The target was a site-2 protease family protein from Spirochaetaceae.

Target sequence: MNFSIERILYSMPAVIIGLSVHEFSHAFMAMNLGDSTAKDEGRVSLNPLRHLDPLGFLFIVLVGFGWAKPVRFNPENLKHKKRDRILIALAGPLSNLALGTAALLVLKLLVTHIQVSDGSLADIGLNLLLYFGYINFGLFVFNMIPLPPLDGSHVLLQGINLSPAIEQRVVQYGSYALFAIILAENRLNIDLLPIGRAVNTLVGLFF

Starting nanobody (VHH) sequence: DVQLVESGGGLVQPGGSLRLSCAASESIDDFSIMAWYRQGPGEQRELVAVILGEGATGYADSVKGRFTISRDNAKNMVYLLMSNLRPEDTAVYYCNRLGRTPWGQGTQVTVSS

Computed backbone of the complex, before any changes:
Amino acid sequence: MNFSIERILYSMPAVIIGLSVHEFSHAFMAMNLGDSTAKDEGRVSLNPLRHLDPLGFLFIVLVGFGWAKPVRFNPENLKHKKRDRILIALAGPLSNLALGTAALLVLKLLVTHIQVSDGSLADIGLNLLLYFGYINFGLFVFNMIPLPPLDGSHVLLQGINLSPAIEQRVVQYGSYALFAIILAENRLNIDLLPIGRAVNTLVGLFF
Amino acid sequence: DVQLVESGGGLVQPGGSLRLSCAASESIDDFSIMAWYRQGPGEQRELVAVILGEGATGYADSVKGRFTISRDNAKNMVYLLMSNLRPEDTAVYYCNRLGRTPWGQGTQVTVSS
Repeated sequence: MNFSIERILYSMPAVIIGLSVHEFSHAFMAMNLGDSTAKDEGRVSLNPLRHLDPLGFLFIVLVGFGWAKPVRFNPENLKHKKRDRILIALAGPLSNLALGTAALLVLKLLVTHIQVSDGSLADIGLNLLLYFGYINFGLFVFNMIPLPPLDGSHVLLQGINLSPAIEQRVVQYGSYALFAIILAENRLNIDLLPIGRAVNTLVGLFF
Repeated sequence: DVQLVESGGGLVQPGGSLRLSCAASESIDDFSIMAWYRQGPGEQRELVAVILGEGATGYADSVKGRFTISRDNAKNMVYLLMSNLRPEDTAVYYCNRLGRTPWGQGTQVTVSS
């Protein structure tokens, strides 16, 4: 994917909003399920400053890949530990799926009912909506990968009865595996995790 | 800025085939959704087919199974292969970046016995 100034400028609002809603959704779900840890740390908020990690944000701007501040939870406050941890883990990615769906529905309605001059302010708005849809579907697909530290790993790990020692090793080596896959894809220019194809499939459903 | 020129239209018999071409004056963005529209006599312009940069496609129900959209980003080209043409497919066909103005001149397709 080419990193032009134009792509960066169109992508940044989507990244900021998408990550903020993603982390808010984790915190909000945890609060509703009985764990106020994230609420007490100010994480039940749509304010992006509550969720952005300065280094992670810098990496998003410079490299196009980064991270937000982790949302902390206390599983001992949850009534149904396995079910509730899965619900909390899914809350983030599902919020991005909803945002992307909403953006592309609006985009489809606009391009069906209005005409927009190439290069106008309205054209900029259509590009912002398109990138917003792509970025949020990207966040959804990426975080559903069942590899630590991604949210999808929690769905998998709660479905498997592992001892704490084995689970810790799975999380550690899963994180190493994810990092190695990302490096291999960048260095070898291969597609081991077909995130782009999955996102294009989701976008195509709206047209 | 980006100019799109349609070609390949003509007169065909029902059941015939045509391949429309769309030449872009500049590189087409991988995120761009490229589309074919058509406008029949006295009708509003309607979306016929769409394609994303990595090959996901969508079609209007009236043409599904008969038309195939494709793109070649290296050549800055978008194509519409129209098969099993019917008289109701008669229209001016336009290539567009999904609803952006200005529209090109289009290419006329006439299906007549």

Every structure and binding outcome described here was computed rather than measured.

## Step 1: T101F

Binder T101, in CDR3, paired its backbone with target loop residues V116 and D118, rested against V116, and made further hydrogen bonds to V116 and S117. T101F made predicted binding weaker. The variant could not be placed reliably on the target, so its contacts were unknown. A phenyl ring may have been too bulky where the two backbones ran close together. The mutation was dropped.

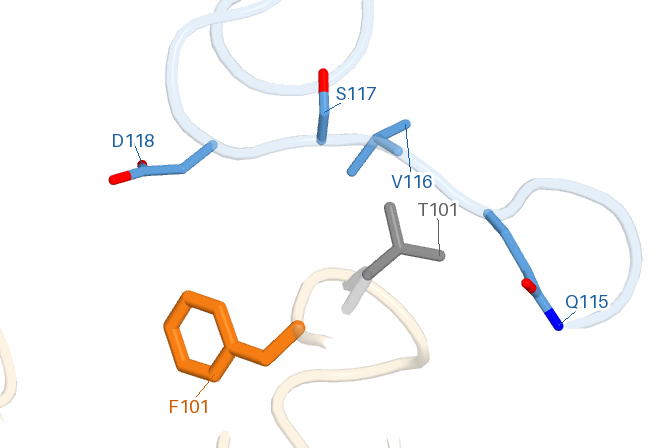
T101F beside target Q115, V116, S117 and D118, with the old side chain in gray, the new one in orange and target residues in blue. Here and below, any dashes link polar atoms that lie close in one sampled model; some don't hold up in repeat predictions, and the text doesn't count them.

## Step 2: E54G+L98D

Binder E54 in CDR2 lay against target N200 and hydrogen-bonded to it, while L98 in CDR3 touched target V111 and F207. With E54G+L98D, predicted binding went down, and no dependable binding mode emerged. Putting a charge against two nonpolar residues was a plausible cost, but it could not be separated from the loss of the E54 side chain. Neither mutation was kept.

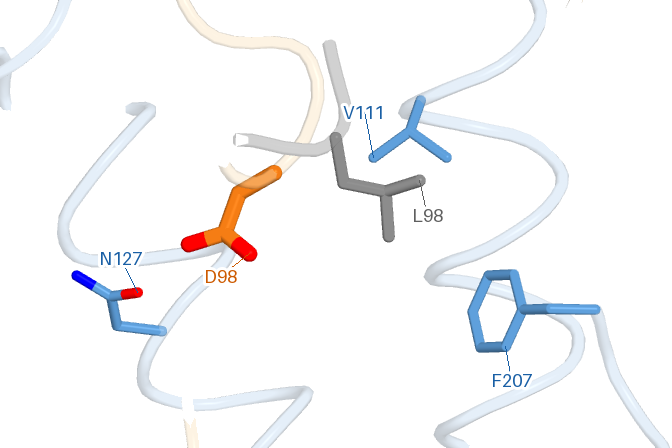
L98D near target V111, N127 and F207, with the variant laid onto the parent's pose.

## Step 3: V50F

Binder V50 in CDR2 sat against the ring of target F207. The V50F variant had lower predicted affinity than the parent sequence and was set aside. Its position on the target was uncertain. The space next to F207 may have had room for a small branched side chain but not a second ring.

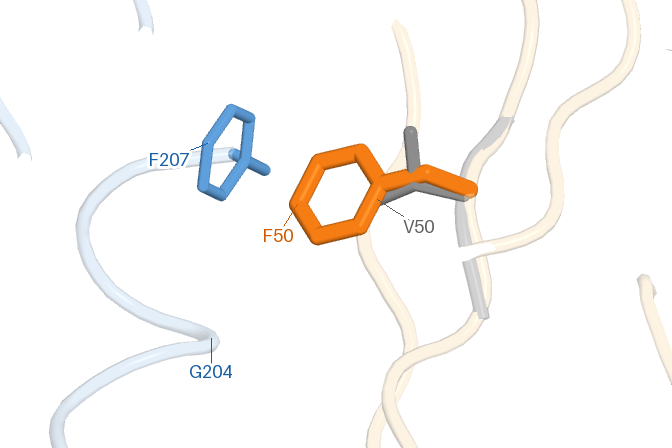
V50F near target G204 and F207, with the variant overlaid on the parent's pose.

## Step 4: T101D

This mutation replaced the CDR3 threonine that hydrogen-bonded along target V116, S117 and D118. T101D weakened predicted binding and was not kept. No convincing complex was obtained. Aspartate is close to threonine in size, so the likelier problems were the missing methyl group and a negative charge near target D118.

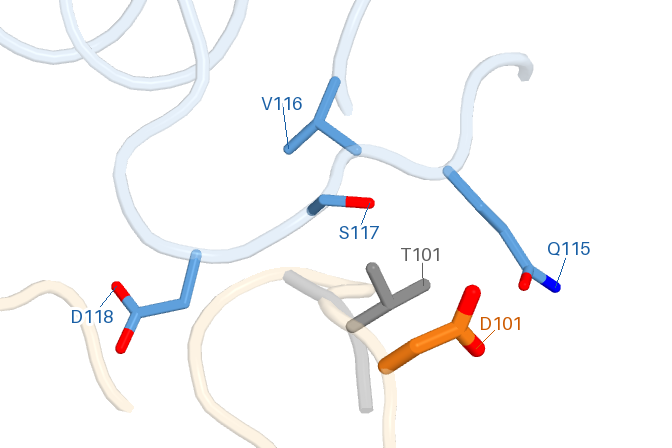
T101D alongside target Q115, V116, S117 and D118.

## Step 5: L52I

Binder L52 in CDR2 nestled against target Y134, N200 and V203. With L52I, predicted binding stayed about level. I52 kept Y134 and V203 and reached F207 instead of N200. Elsewhere, binder F31 gained contact with target R7, while binder E54 and L98 lost their packing against N200 and F207, respectively. The similarly sized side chain seemed to redistribute contacts without a net benefit, and L52 was retained.

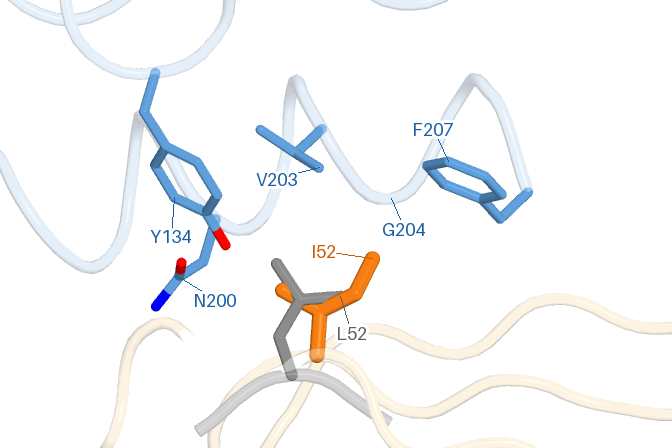
L52I among target Y134, N200, V203 and F207.

## Step 6: L52F+R97Y

Binder L52 touched target Y134, N200 and V203, and R97 in CDR3 formed a salt bridge with target D118. For L52F+R97Y, computed affinity was lower than for the parent sequence, and the binding geometry was unresolved. Tyrosine could not replace the charge pairing, and phenylalanine may have crowded the CDR2 contact. Either could have been responsible, and both were dropped.

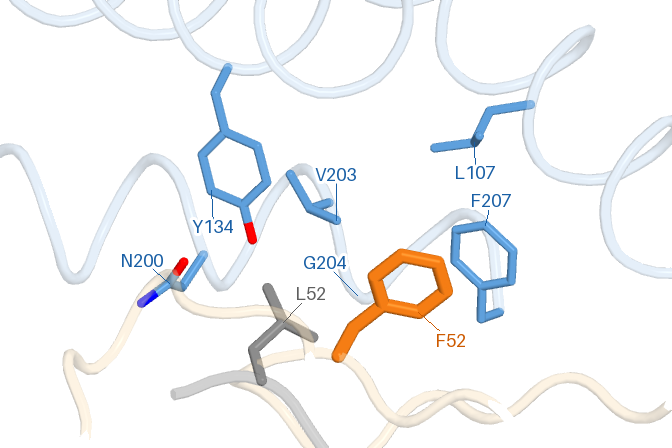
L52F with target L107, Y134, N200, V203 and F207.

## Step 7: V50T

Binder V50, the CDR2 contact with target F207, became a threonine of nearly the same shape. V50T made no appreciable difference to predicted binding. T50 only grazed F207, and binder R97 gained a salt bridge with target D123. Together with V50F, this suggested that the position tolerated some polarity more readily than added bulk. The parent sequence kept V50.

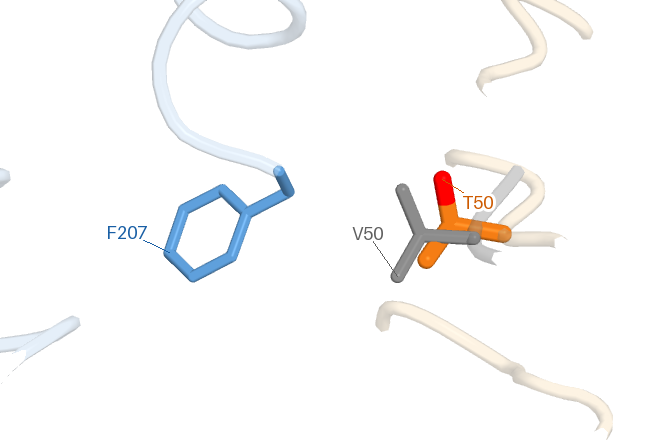
V50T next to target F207.

## Step 8: A56M+R97K

Binder A56 in CDR2 rested on target N200, and R97 paired with target D118. Predicted binding fell with A56M+R97K, and the pair was discarded. The variant had no trustworthy placement. Methionine may have been too long for the alanine's site, or lysine may have lacked arginine's reach and hydrogen-bonding geometry despite carrying the same charge.

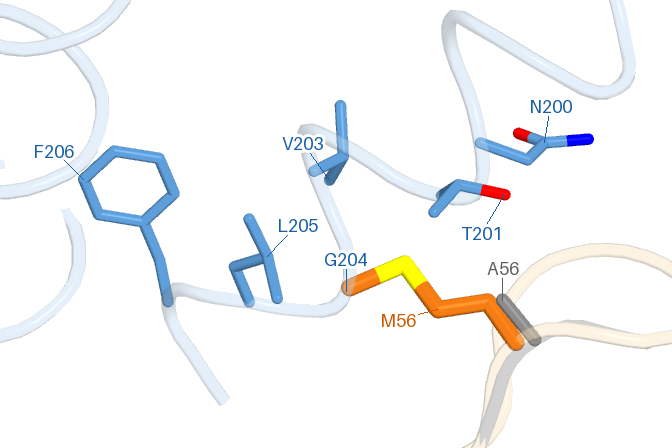
A56M near target N200, V203 and G204, with the variant superimposed on the parent's pose.

## Step 9: D30E+T101V

Binder D30 in CDR1 only brushed target R7, while T101 hydrogen-bonded along the target loop from V116 to D118. D30E+T101V made predicted binding stronger, and the variant became the parent sequence.

E30 lay against R7 and formed a salt bridge with it, which binder D29 no longer did. V101 lost threonine's additional hydrogen bonds but kept the backbone pairing with V116 and D118 and packed against Q115 and S117. Binder R97 gained a salt bridge with target D123, and framework W103 lost its hydrogen bond to target Q115. Glutamate's extra reach may have helped, as may valine's nonpolar version of the threonine shape, but neither mutation was tested alone.

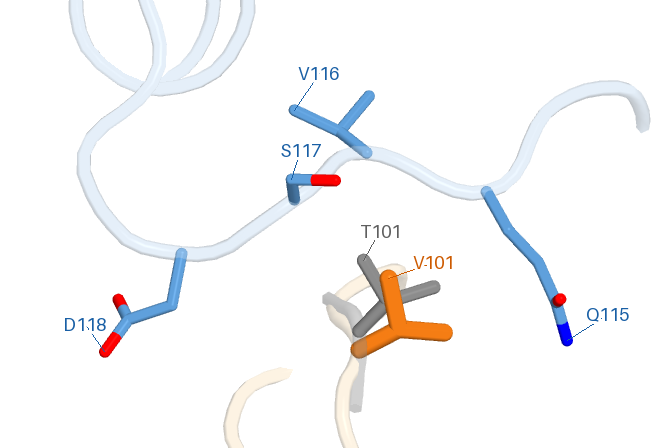
T101V against target Q115, V116, S117 and D118.

## Step 10: L52F

In the new parent sequence, binder L52 packed against target V203. L52F alone gave lower predicted affinity and was not adopted. F52 touched both V203 and F207, so the contacts did not explain the decline. The rigid ring may have fitted less comfortably than a smaller aliphatic side chain.

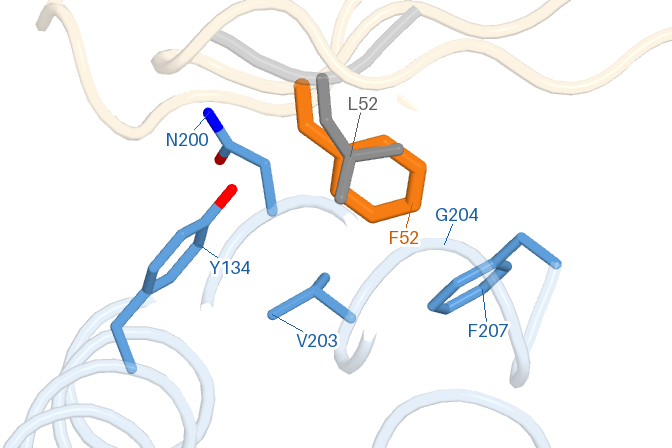
L52F beside target Y134, N200, V203 and F207.

## Step 11: E54L+T57I

In CDR2, binder E54 made only glancing contact with target G196 and N200, and T57 had no consistent partner. With E54L+T57I, modelled binding went down. L54 settled against N200, while I57 still made no lasting contact. These contacts offered no clear cause, and the effect could not be assigned to either mutation. The parent sequence was unchanged.

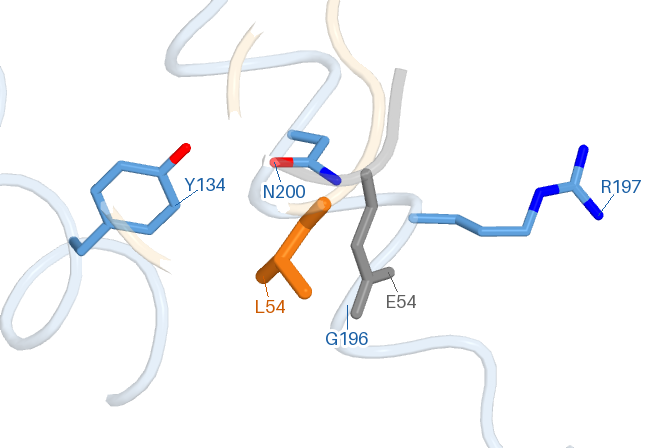
E54L near target Y134, G196, R197 and N200.

## Step 12: I33D

Binder I33 in CDR1 made hydrophobic contacts with target L130 and F207. Predicted affinity for I33D was far higher than for the parent sequence, and the mutation was carried forward.

The binder shifted on the target, leaving D33 only lightly touching N127 and L130. Binder E54 gained a salt bridge with target R7 and a hydrogen bond to Y131, and framework Y37 gained a hydrogen bond to the backbone of target V111. In exchange, binder E30 lost R7 and binder D29 lost its bond to Y131. Since the aspartate made so little contact itself, the benefit probably came from the new seating, in which CDR2 took over these polar partners from CDR1.

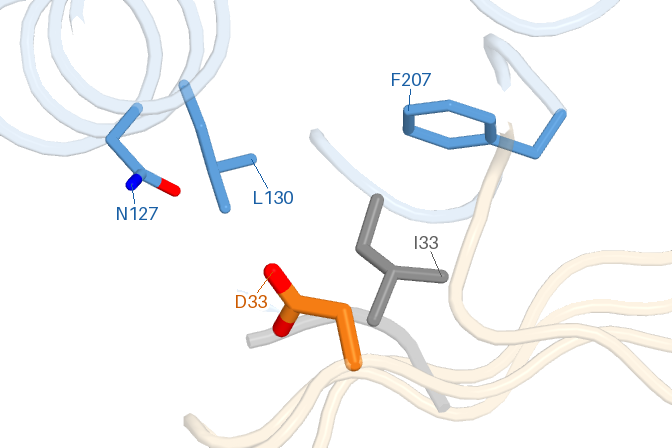
I33D with target N127, L130 and F207.

## Step 13: G58N

Binder G58 in CDR2 skimmed target G204 and F207. G58N made predicted binding much weaker and was rejected. N58 pressed against F207 and hydrogen-bonded to its backbone, and binder F31 and R97 also gained contacts. However, the hydrogen bonds from binder Y37 to target V111 and from binder E54 to target Y131 disappeared, as did V101's packing against target S117. Adding a side chain here may have levered the binder out of its favorable seating.

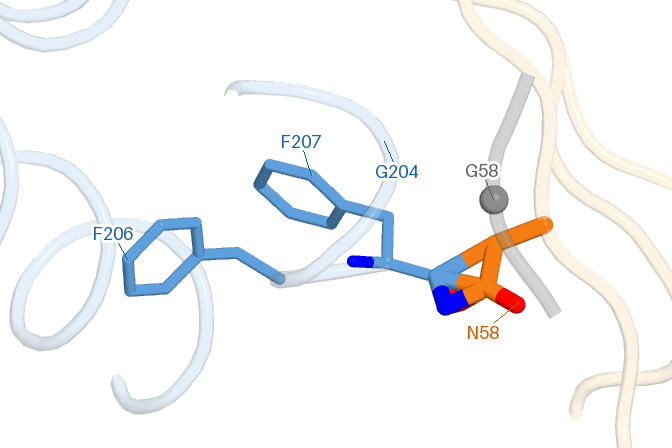
G58N beside target G204, F206 and F207.

## Step 14: G99N

Binder G99 in CDR3 shared a backbone hydrogen bond with target V116. Predicted binding dropped with G99N, so glycine was retained. N99 preserved that bond, added bonds to the backbones of target V111 and I114, and leaned on V111 and Q115. Binder E30 and Y59 also gained hydrogen bonds, while binder R100 lost its bond to target N127 and picked up contact with V116. The contacts did not readily explain the result, although accommodating a side chain may have strained the loop.

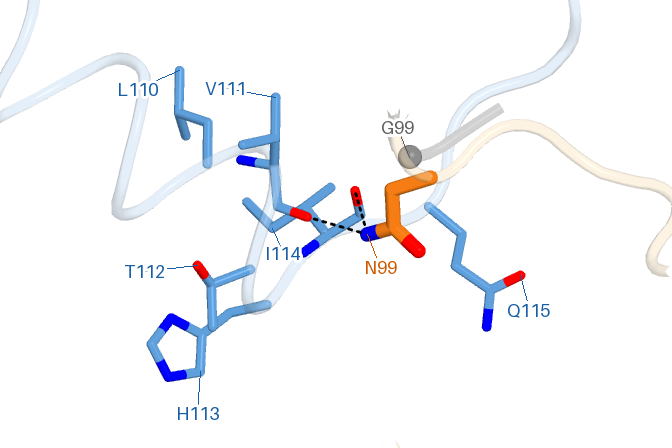
G99N along the target stretch from L110 to Q115.

## Step 15: L52Y

Binder L52 now made only marginal contact with target L130, Y134, V203 and F207. The L52Y variant had far lower computed affinity than the parent sequence and was dropped. Y52 packed against L130 and V203, and CDR1 gained contacts with target E6, R7 and Y10. Binder Y37 lost its bond to target V111, and V101 lost its packing against target S117, both as with G58N. In line with L52F, an aromatic ring seemed too large to fit here without a cost.

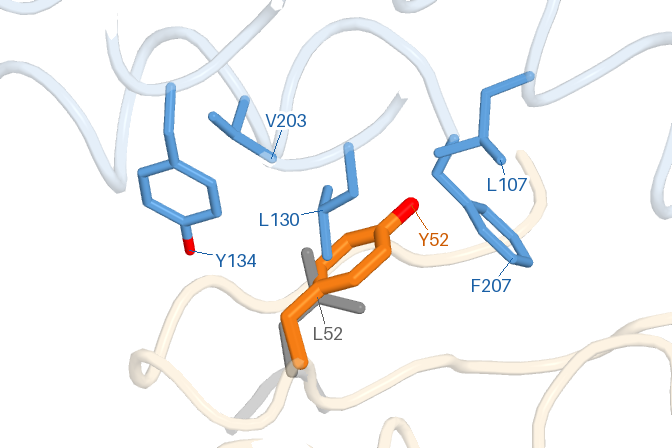
L52Y among target L107, L130, Y134, V203 and F207.

## Step 16: A56Y

The methyl group of binder A56 sat against target N200 and V203. A56Y made predicted binding far weaker and was not kept. No reliable arrangement of the complex was found. The result suggested that this part of CDR2 lay too close to the target helix for a large side chain, which was also consistent with A56M+R97K.

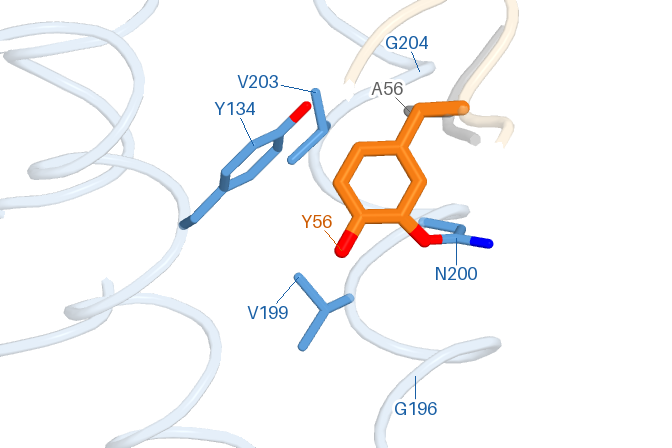
A56Y near target Y134, G196, N200 and V203.

## Step 17: R97P+G99S

In CDR3, binder R97 formed the salt bridge with target D118, and G99 bonded to the backbone of target V116. With R97P+G99S, predicted binding declined. The binder adopted a different pose, in which P97 had no stable contact and S99 scarcely reached target N127, L130 and Y131. The lost charge, proline's backbone constraint or the removal of a flexible glycine could each have contributed. Neither mutation was carried forward.

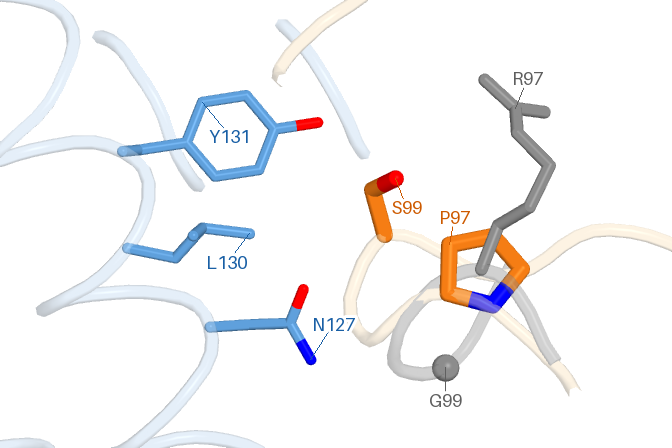
R97P+G99S near target N127, L130 and Y131, with the old binder laid onto the new pose.

## Step 18: F31Y+E54L

Binder F31 in CDR1 lay against target R7. Binder E54 formed a salt bridge with R7, hydrogen-bonded to Y131, touched Y134 and bonded to N200 through its own backbone. For F31Y+E54L, predicted affinity was similar to that of the parent sequence, which was retained.

Y31 stayed against R7. L54 packed against R7, Y131 and Y134 and kept the backbone bond to N200. Binder A56 added backbone hydrogen bonds to target Y134 and N200, and R100 gained contact with target V116. These gains may have offset the loss of glutamate's polar interactions, though the two mutations' effects could not be separated.

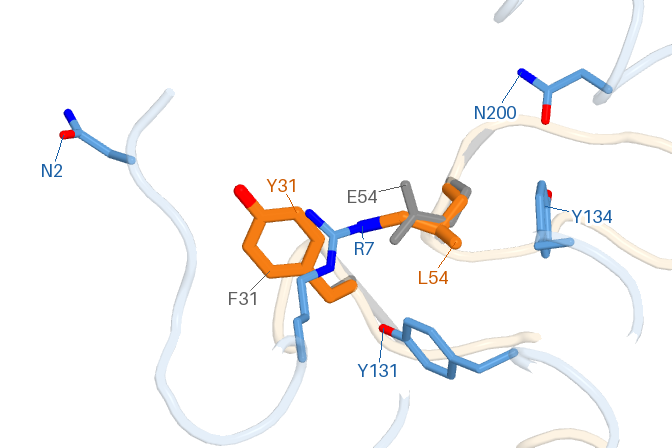
F31Y+E54L with target N2, R7, Y131, Y134 and N200.

## Final design

The best design was the variant from step 12, carrying D30E+I33D+T101V. It was predicted to bind far better than the starting nanobody, and its interface was modelled with confidence.

Final sequence: DVQLVESGGGLVQPGGSLRLSCAASESIDEFSDMAWYRQGPGEQRELVAVILGEGATGYADSVKGRFTISRDNAKNMVYLLMSNLRPEDTAVYYCNRLGRVPWGQGTQVTVSS

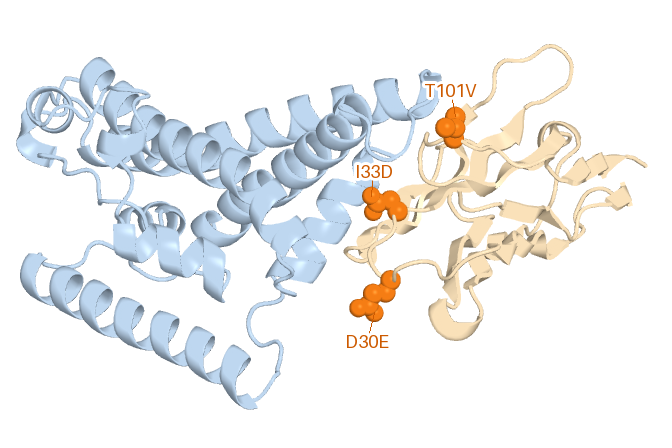
The whole final complex, with the target in pale blue, the binder in pale orange and the side chains that differ from the start as orange spheres.

## What the predictions favored

The predictions favored a CDR3 whose backbone paired with target V116, with glycine at 99 and a compact, uncharged, branched residue at 101. Binder R97 and R100 supplied positive charges for target D118 and D123, and L98 gave target V111 a hydrophobic partner. The framework took part as well, with Y37 bonding to the backbone of target V111 and W103 to Q115.

Against target N200, V203 and F207, the favored CDR2 side chains were modest in size: valine or threonine at 50, leucine or isoleucine at 52, alanine at 56 and glycine at 58. Target R7, Y131 and Y134 were served about equally by binder F31 with E54 or Y31 with L54. Aspartate at 33 gave the largest predicted gain, apparently by reseating the binder. E30 arrived with V101 but later lost its salt bridge, so its own value remained uncertain.

The predictions argued against aromatic rings at binder positions 50, 52, 56 and 101, aspartate at 101, and asparagine in place of G58 or G99. Replacing R97 or L98 also fared worse, though always alongside another mutation. Extra local contacts were a poor guide on their own, and the predictions favored side chains that let the whole interface sit well together.